The target is a RES family NAD+ phosphorylase from Microbacteriaceae: MPGQDLSGFPTEVLHEGRNVHRSHHPDFDPCFFNGTPDSRFNLTDGRGTCYVADDIVTAVREKLREHVLGQGIVPAGFANSFVVSTIRIDRSFTCADVGSPDSLPHKVTRMLATMDDYEVPQRWAATFDAAGFEGIRYGSSYTNGPDTAWALFGDEGERRFGEEIESLPGAAACSGAGIEVYGLPHSDELETI

The starting binder is a nanobody: QVQLVESGGGLVQAGGSLRLSCAASGSIFSINSMGWYRQAPGKERELVAAIYPNGRIEYADSVKGRFTISRDNAKNTVYLQMNSLKPEDTAVYYCNFKLIDISDSGPSIDDYWGKGTPVTVSS

Here is the predicted structure of the unmutated complex.
Amino acid sequence: MPGQDLSGFPTEVLHEGRNVHRSHHPDFDPCFFNGTPDSRFNLTDGRGTCYVADDIVTAVREKLREHVLGQGIVPAGFANSFVVSTIRIDRSFTCADVGSPDSLPHKVTRMLATMDDYEVPQRWAATFDAAGFEGIRYGSSYTNGPDTAWALFGDEGERRFGEEIESLPGAAACSGAGIEVYGLPHSDELETI
Amino acid sequence: QVQLVESGGGLVQAGGSLRLSCAASGSIFSINSMGWYRQAPGKERELVAAIYPNGRIEYADSVKGRFTISRDNAKNTVYLQMNSLKPEDTAVYYCNFKLIDISDSGPSIDDYWGKGTPVTVSS
């Protein structure tokens, strides 16, 4: 069977010097490449994937996707479990753009980023990595503004690709994204000290 | 079926040079990713260098500036020029070709590996 060449696949470059944002556990470095198969585009076998977003709102929405209640609220316990770091990247990443309409001739659709099954998206991630892409650009622009995220590829573990220049508590990032944080104690009428 | 044959390994003094070659035989219709890996005794196999169909070249940090990967598409051959060799470069070197097949059920990767060529760098 003949091999296939993805060199014509639509690309987008995440340029050096840009700010990207990641929701992550506060005890860990934001530049961490996860090599377990527990997320949609994760690589394995000594490789890993680090997810970042073009803006803080997208980073929050990606973190909250299945946890946001239908009225734009989230429990305080969950909102306080993460931070949103801003990273100024120190190198460019040439990514496969799976949100592009031009990906359809390669049998790739935007469903890759939303489907429940992770096996097919993970096989695509490994295929893009094997073809020399340094990540996947996914998400789409729609009525509420751009929703662009990046799954960056690297060797598994902590691998710095930029400088952390800011970190927001998850509750503050949620509020800035227009998401109400619910479930605070009634004591002191929610007065912050 | 694709078979890969490495050559050019051997014993060399530190600071010396070697040039590895890997030629593919069998039914090859297109070349995808090509690379070199190495494995020292008791260690995991690690990437040394890769050349991708989009033209991007990747090197392990430990070999940047000393090793150069290149390819000859007419001969289905990949090369690794190794300069300024160090004792820590001692390993068995394997070439790797990857073929990508895309079907309605998703993509798959066919890995082809050479049998390896030993490189020993003495002090």

The site combines a target helix, from Arg123 to Ala131, with the loop after it, the N-terminal stretch from Gly3 to Ser7, and His106 and Lys107. Initially, the nanobody's CDR1 meets the N-terminus, CDR2 covers the helix end, and CDR3 lies along the helix and reaches Lys107. Numbering is sequential along each chain, and every swap is in the binder. All structures and binding effects here are computed predictions, with no measurement behind them.

## Trial 1: CDR3

I100N is predicted to be deleterious, so the starting design remains the current lead. Ile100 packs against target Thr127 and makes a backbone hydrogen bond with Gln4, whereas the variant cannot be placed reliably. Asparagine keeps that backbone, so the likelier problem is its polar side chain.

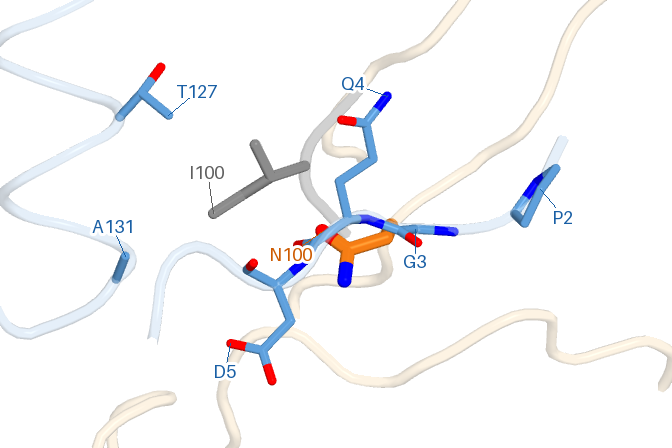
I100N overlaid on the earlier pose near target Gln4 and Thr127, with the old side chain gray, the new one orange and target residues blue. Dashes in these pictures mark polar contacts in a single prediction; the description keeps to bonds found in a majority of the models.

## Trial 2: CDR1 and CDR2

S30T, Y52H and R56Y together come out behind in the prediction. In the current lead, Ser30 hydrogen-bonds to the backbone of target Gly3, Tyr52 covers Ala130 to Gly132, and Arg56 bonds to the Gly132 backbone and forms a salt bridge with Glu134. No convincing pose emerges. Tyrosine cannot replace that charge pair, but any of the swaps could be responsible.

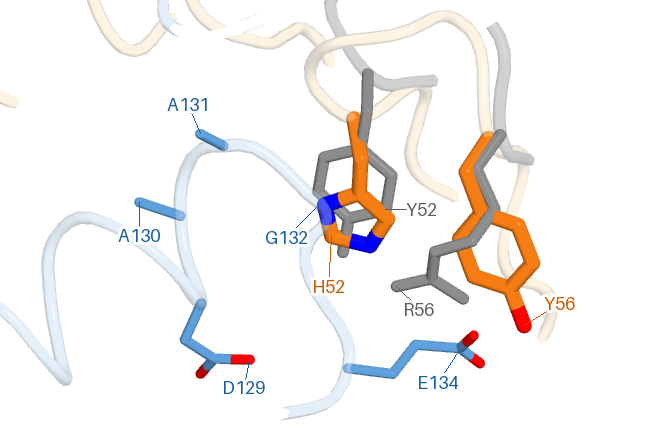
Y52H and R56Y overlaid on the earlier pose, beside target Ala130, Gly132 and Glu134.

## Trial 3: CDR2 and CDR3

With Y52Q, I100V and S103Q, predicted affinity falls. The binder gives up the aromatic ring over target Ala130 to Gly132 and shortens the side chain against Thr127, while Ser103 only grazes Lys107 to begin with. Reduced packing is plausible, though the new pose is too uncertain to show it.

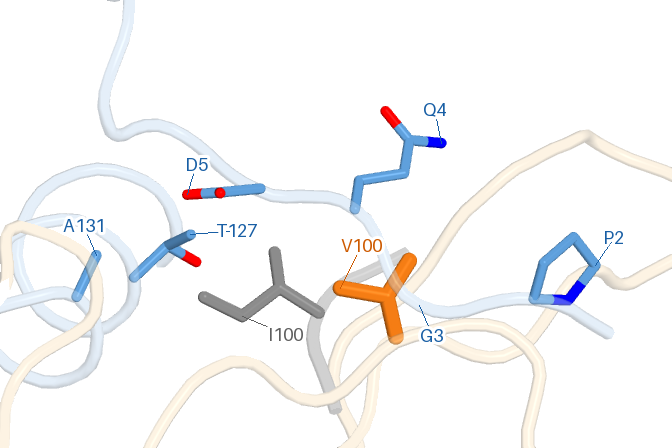
I100V overlaid on the earlier pose, near target Gln4 and Thr127.

## Trial 4: CDR3

I100V alone is also a predicted loss, again without a dependable pose. Valine is hydrophobic but one carbon shorter. Taken with I100N, this suggests that packing against target Thr127 needs isoleucine's reach as well as its nonpolar character.

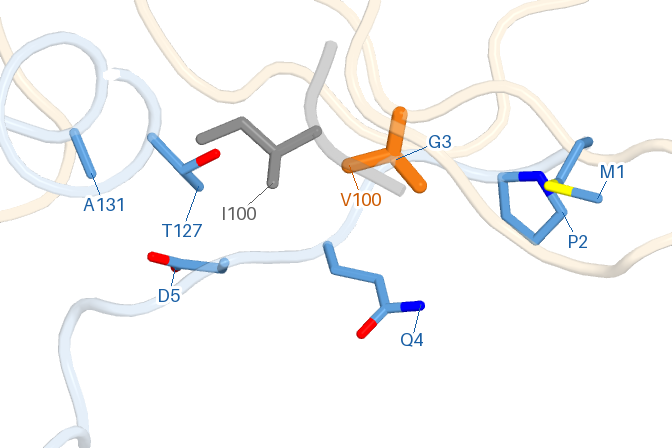
I100V alone, overlaid on the earlier pose near target Gln4, Thr127 and Ala131.

## Trial 5: CDR2

P53A brings a large predicted gain and becomes the current lead. Pro53 packs on target Ala131, while alanine only brushes Asp5, Ser7 and Ala131, so the benefit seems to lie with its neighbours. Binder Asn32 now bonds to the Leu6 backbone and packs on Ala131, and Asn54 bonds to the Gly132 backbone, although Ser33 loses its bond to Ala130. Removing proline's rigid ring may let CDR2 settle around the helix end.

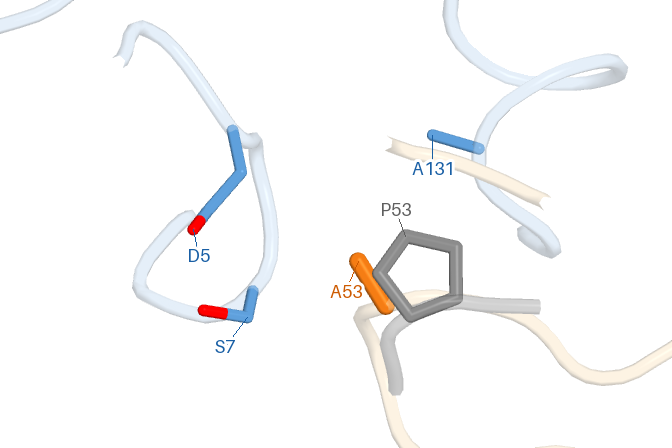
P53A with target Asp5, Ser7 and Ala131.

## Trial 6: CDR3

I102D is predicted to be strongly deleterious and is dropped. Ile102 packs among target Gln4, Lys107 and Trp124, and its backbone bonds to Gln4. The variant has no trustworthy pose. Even with a lysine nearby, a carboxylate probably pays too much to shed water against the tryptophan.

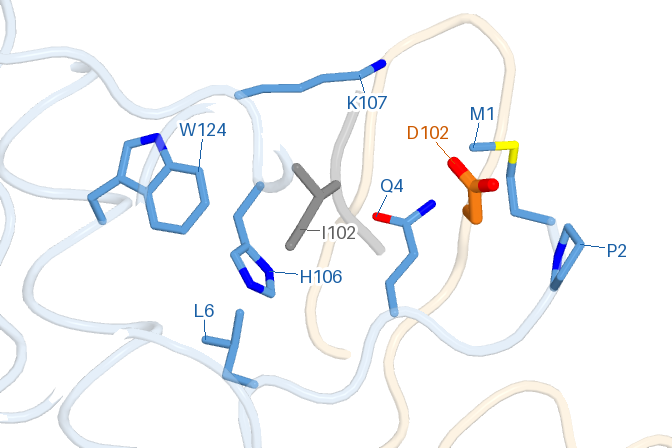
I102D overlaid on the earlier pose, among target Gln4, Lys107 and Trp124.

## Trial 7: CDR3

Predicted affinity falls sharply with I109E. Ile109 rests on target Ala126, Thr127 and Ala130, a helix face that offers no countercharge. With glutamate the binder shifts, leaving the new residue barely in contact with target Glu62. Binder Asn32, Tyr52 and Arg56 lose contacts with Leu6, Ala130 and Glu134, respectively. The charge appears to dislodge the interface.

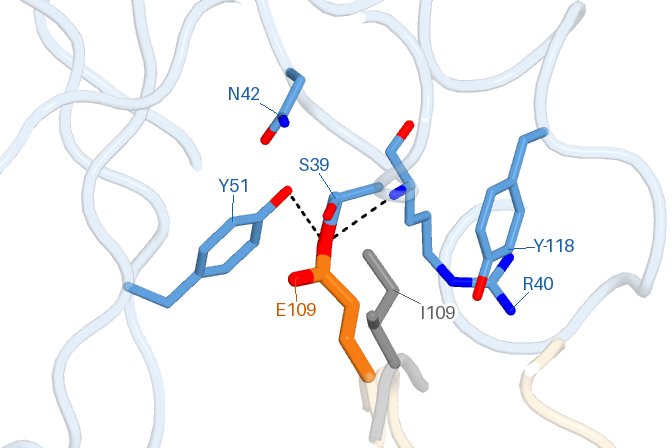
I109E with the old binder overlaid on the new pose, near target Ser39, Arg40, Asn42, Tyr51 and Tyr118.

## Trial 8: CDR1

I31D comes out ahead in the prediction and joins the current lead. Ile31 hardly reaches target Asp5, while Asp31 packs against it, bringing two negative charges close. That contact does not explain a gain, but changes elsewhere might. Binder Ser33 recovers its bond to the Ala130 backbone, and Ala53 packs on Ala131 and makes a backbone bond with it. In exchange, Ser30 loses its packing on Gln4, and Asn32 releases Leu6 and Ala131.

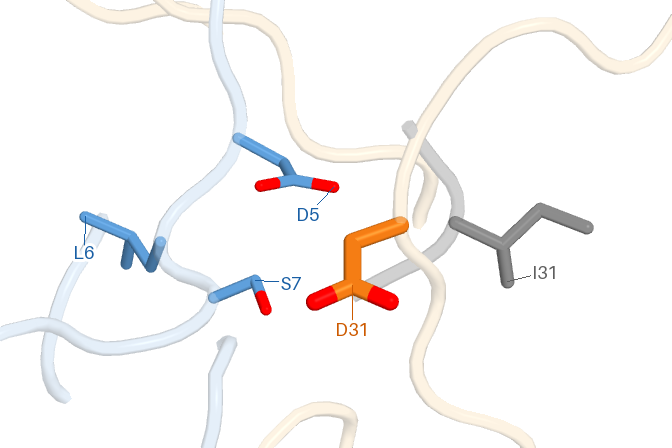
I31D beside target Asp5, Leu6 and Ser7.

## Trial 9: CDR1 and CDR3

The combination of S33T, D101I and I109V is predicted to be beneficial, and all three carry forward. Thr33 keeps the hydrogen bond to the backbone of target Ala130. Asp101 only skims Gly3 and Gln4, and isoleucine there has no lasting contact. Val109 holds Thr127 and Ala130 but no longer packs on Ala126. These contacts neither explain the gain nor single out a swap.

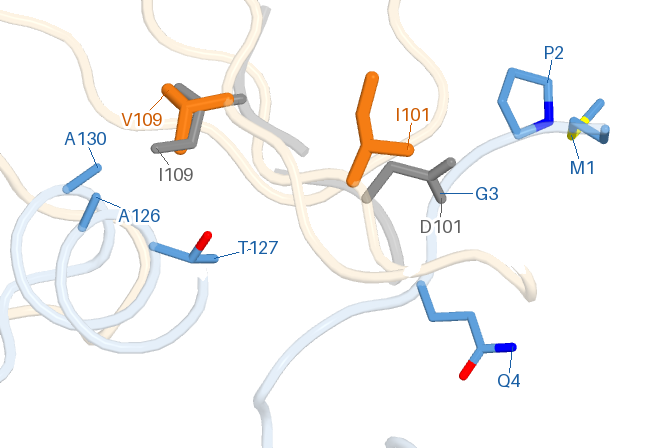
I109V and D101I with target Gly3, Gln4, Ala126, Thr127 and Ala130.

## Trial 10: CDR1 and CDR2

F29Y, S30T and R56F give a predicted loss, leaving the current lead unchanged. Neither ring at 29 engages the target steadily, and Thr30 gives up only a glancing contact with Gln4. Phe56 packs on target Thr94 in place of arginine's bonds to Gly132 and Glu134. That is the likeliest cause, though it is not isolated here.

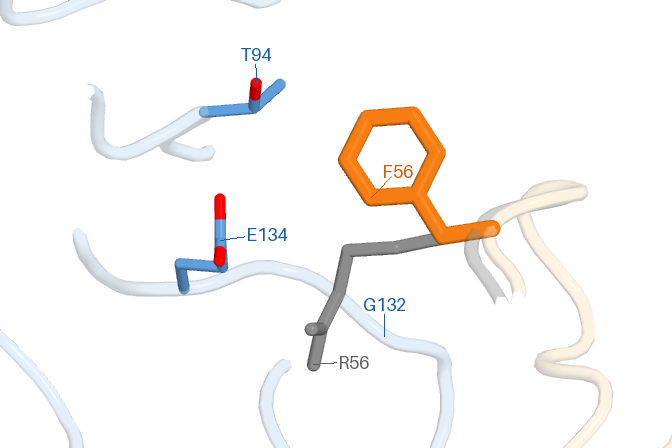
R56F with target Thr94, Gly132 and Glu134.

## Trial 11: CDR1 and CDR3

S30N, K98V and I102T fall far behind in the prediction. Position 30 stays marginal, and Val98 scarcely reaches target Ala130, where lysine's long chain packs. Thr102 keeps Trp124 and forms hydrogen bonds with Gly3 and Gln4, but loses isoleucine's packing on Gln4 and Leu6. Binder Asp31 also stops packing on Asp5. The new polar contacts apparently cannot repay the combined loss of packing.

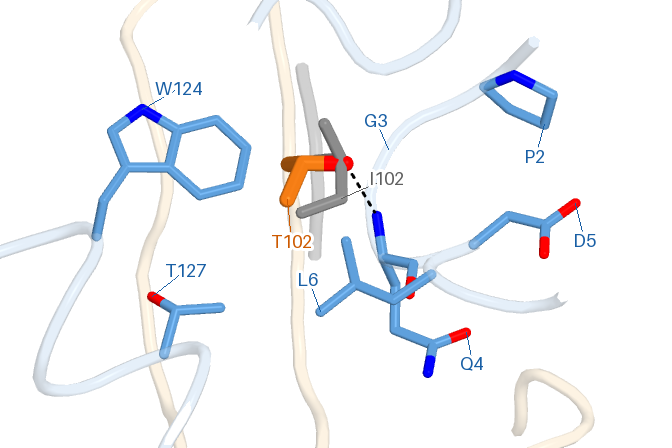
I102T among target Gly3, Gln4, Leu6 and Trp124.

## Trial 12: all three CDRs

F29I, Y52V and I100W produce a large predicted loss, with no credible pose. In the current lead, Phe29 has no steady contact, Tyr52 covers target Ala131 and Gly132, and Ile100 now sits among Leu6, Ala130 and Ala131. Tryptophan may overfill that space, and valine may leave the helix end uncovered.

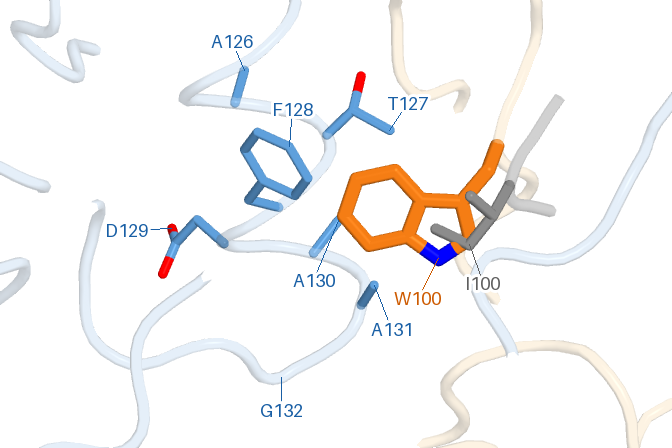
I100W overlaid on the earlier pose, against target Thr127, Ala130 and Ala131.

## Trial 13: all three CDRs

With F29Y, Y52E and I100W, predicted affinity again drops steeply and the pose is unresolved. The shared tryptophan is a suspect, but both trials also remove Tyr52, here putting an acid near target Gly132 and the acidic Glu134. The effects cannot be separated.

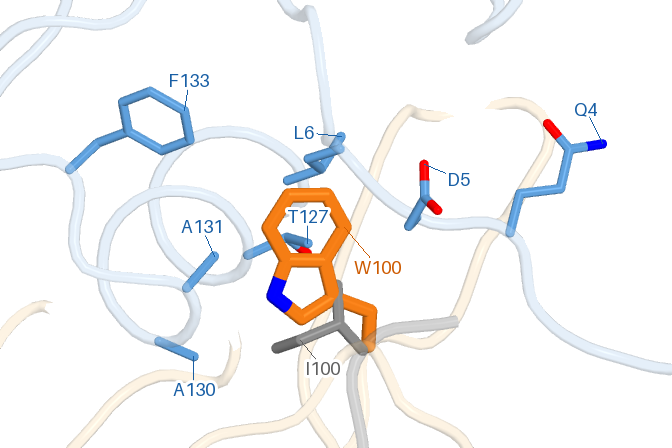
I100W overlaid on the earlier pose, near target Leu6, Ala130 and Ala131.

## Trial 14: CDR1

F29D is predicted to be neutral and is not kept. Phe29 packs on target Met1 and Pro2 in the starting design, but has no persistent contact in the current lead, and neither does aspartate. That probably explains why so drastic a change is tolerated.

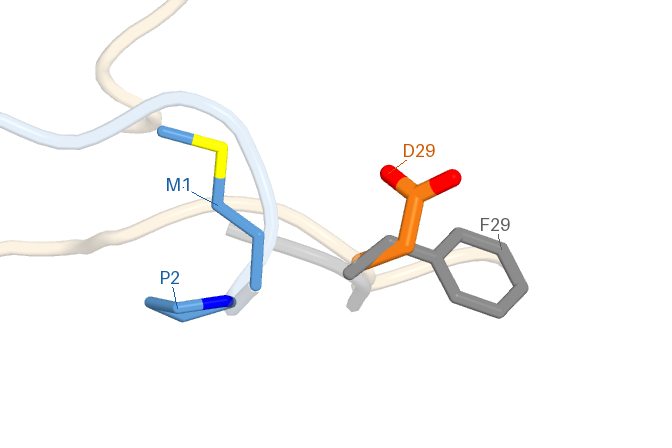
F29D near target Met1 and Pro2.

## Trial 15: CDR1 and CDR3

D31N, S103L and D104K leave predicted affinity about level, and the current lead stays. Asn31 packs on target Asp5 without the like-charge pairing. Leu103 loses a faint contact with Lys107, and Lys104 loses the salt bridge to it. Either that bridge contributes little, or relief at position 31 offsets its loss.

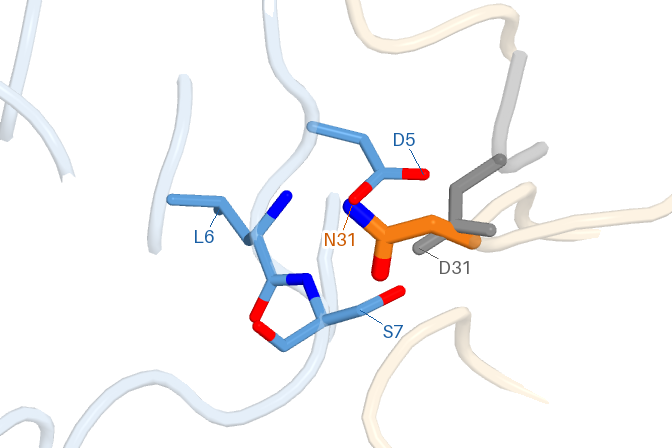
D31N beside target Asp5, Leu6 and Ser7.

## Trial 16: CDR2

N54L makes little difference in the prediction and is set aside. Leucine retains the backbone bond and packing with target Ala131, but trades asparagine's Gly132 contacts for packing on Leu6 and Phe133. Binder Phe29 regains Pro2, while Ile100 loses Leu6. Polar and nonpolar contacts seem roughly to balance here.

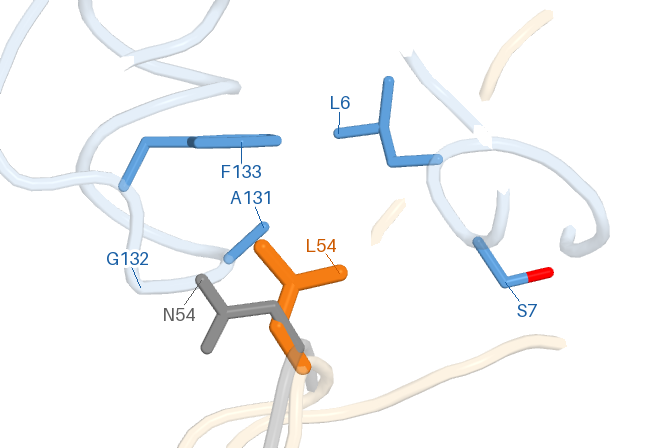
N54L among target Leu6, Ala131, Gly132 and Phe133.

## Trial 17: CDR2

R56Q is predicted to be strongly deleterious. Like phenylalanine earlier, glutamine packs on target Thr94, abandoning the Gly132 hydrogen bond and Glu134 salt bridge. Binder Ile100 also loses Leu6 and Ala130. This single swap suggests that arginine's length and charge anchor CDR2 and help seat the neighbouring packing.

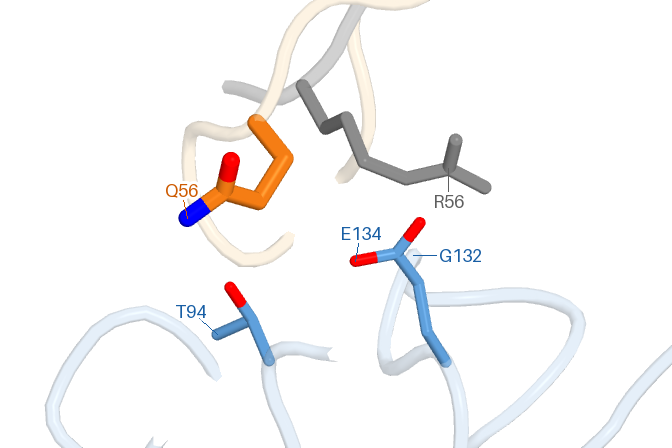
R56Q with target Thr94, Gly132 and Glu134.

## Trial 18: CDR3

V109L comes out behind in the prediction, so valine stays. Leucine still packs on target Thr127 and Ala130, but binder Lys98 and Ile100 both lose Ala130. Since isoleucine and valine are both accommodated here, the problem is probably leucine's branching farther from the backbone.

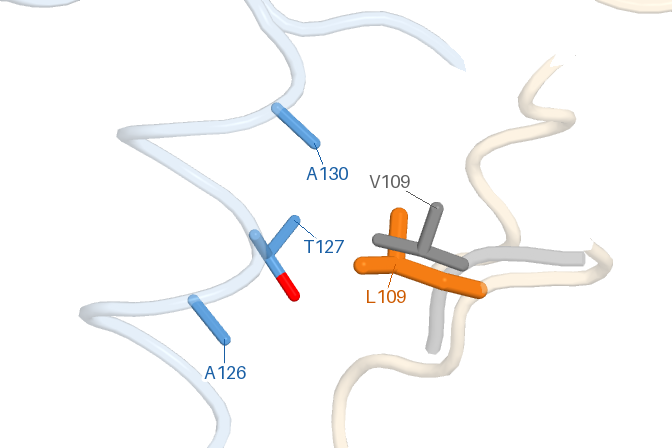
V109L against target Ala126, Thr127 and Ala130.

## What the target wants

The best design is the lead from trial 9, carrying I31D, S33T, P53A, D101I and I109V. It has a confidently modelled interface and a large predicted gain over the start.

Its sequence is: QVQLVESGGGLVQAGGSLRLSCAASGSIFSDNTMGWYRQAPGKERELVAAIYANGRIEYADSVKGRFTISRDNAKNTVYLQMNSLKPEDTAVYYCNFKLIIISDSGPSVDDYWGKGTPVTVSS

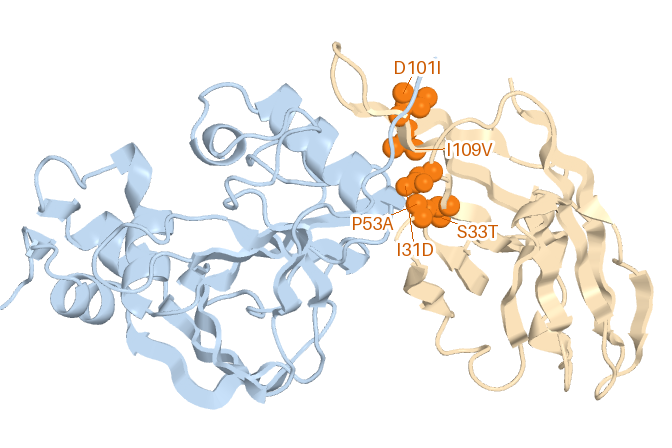
The final complex, with the target pale blue, the binder pale orange and side chains that differ from the start as orange spheres.

Along the target helix and Leu6, the predictions favor closely fitted hydrophobic side chains: isoleucine at binder positions 100 and 102, and valine or isoleucine at 109. Binder Lys98 adds packing on Ala130, while Ser105 and Pro107, never varied, hold Arg123.

At the helix end, the predictions favor alanine over proline at 53, and arginine at 56 to pair with target Glu134. Binder Thr33 and Asn54 bond to the target backbone, though leucine also serves at 54. Tyr52 looks worth keeping, but is only ever replaced alongside other swaps. Position 29 is permissive, Asp31 is preferred to isoleucine for unclear reasons, and the Asp104 salt bridge may be dispensable.

The predictions argue against acids at 102 or 109, leucine at 109, a shorter or polar side chain at 100, and giving up the arginine at 56.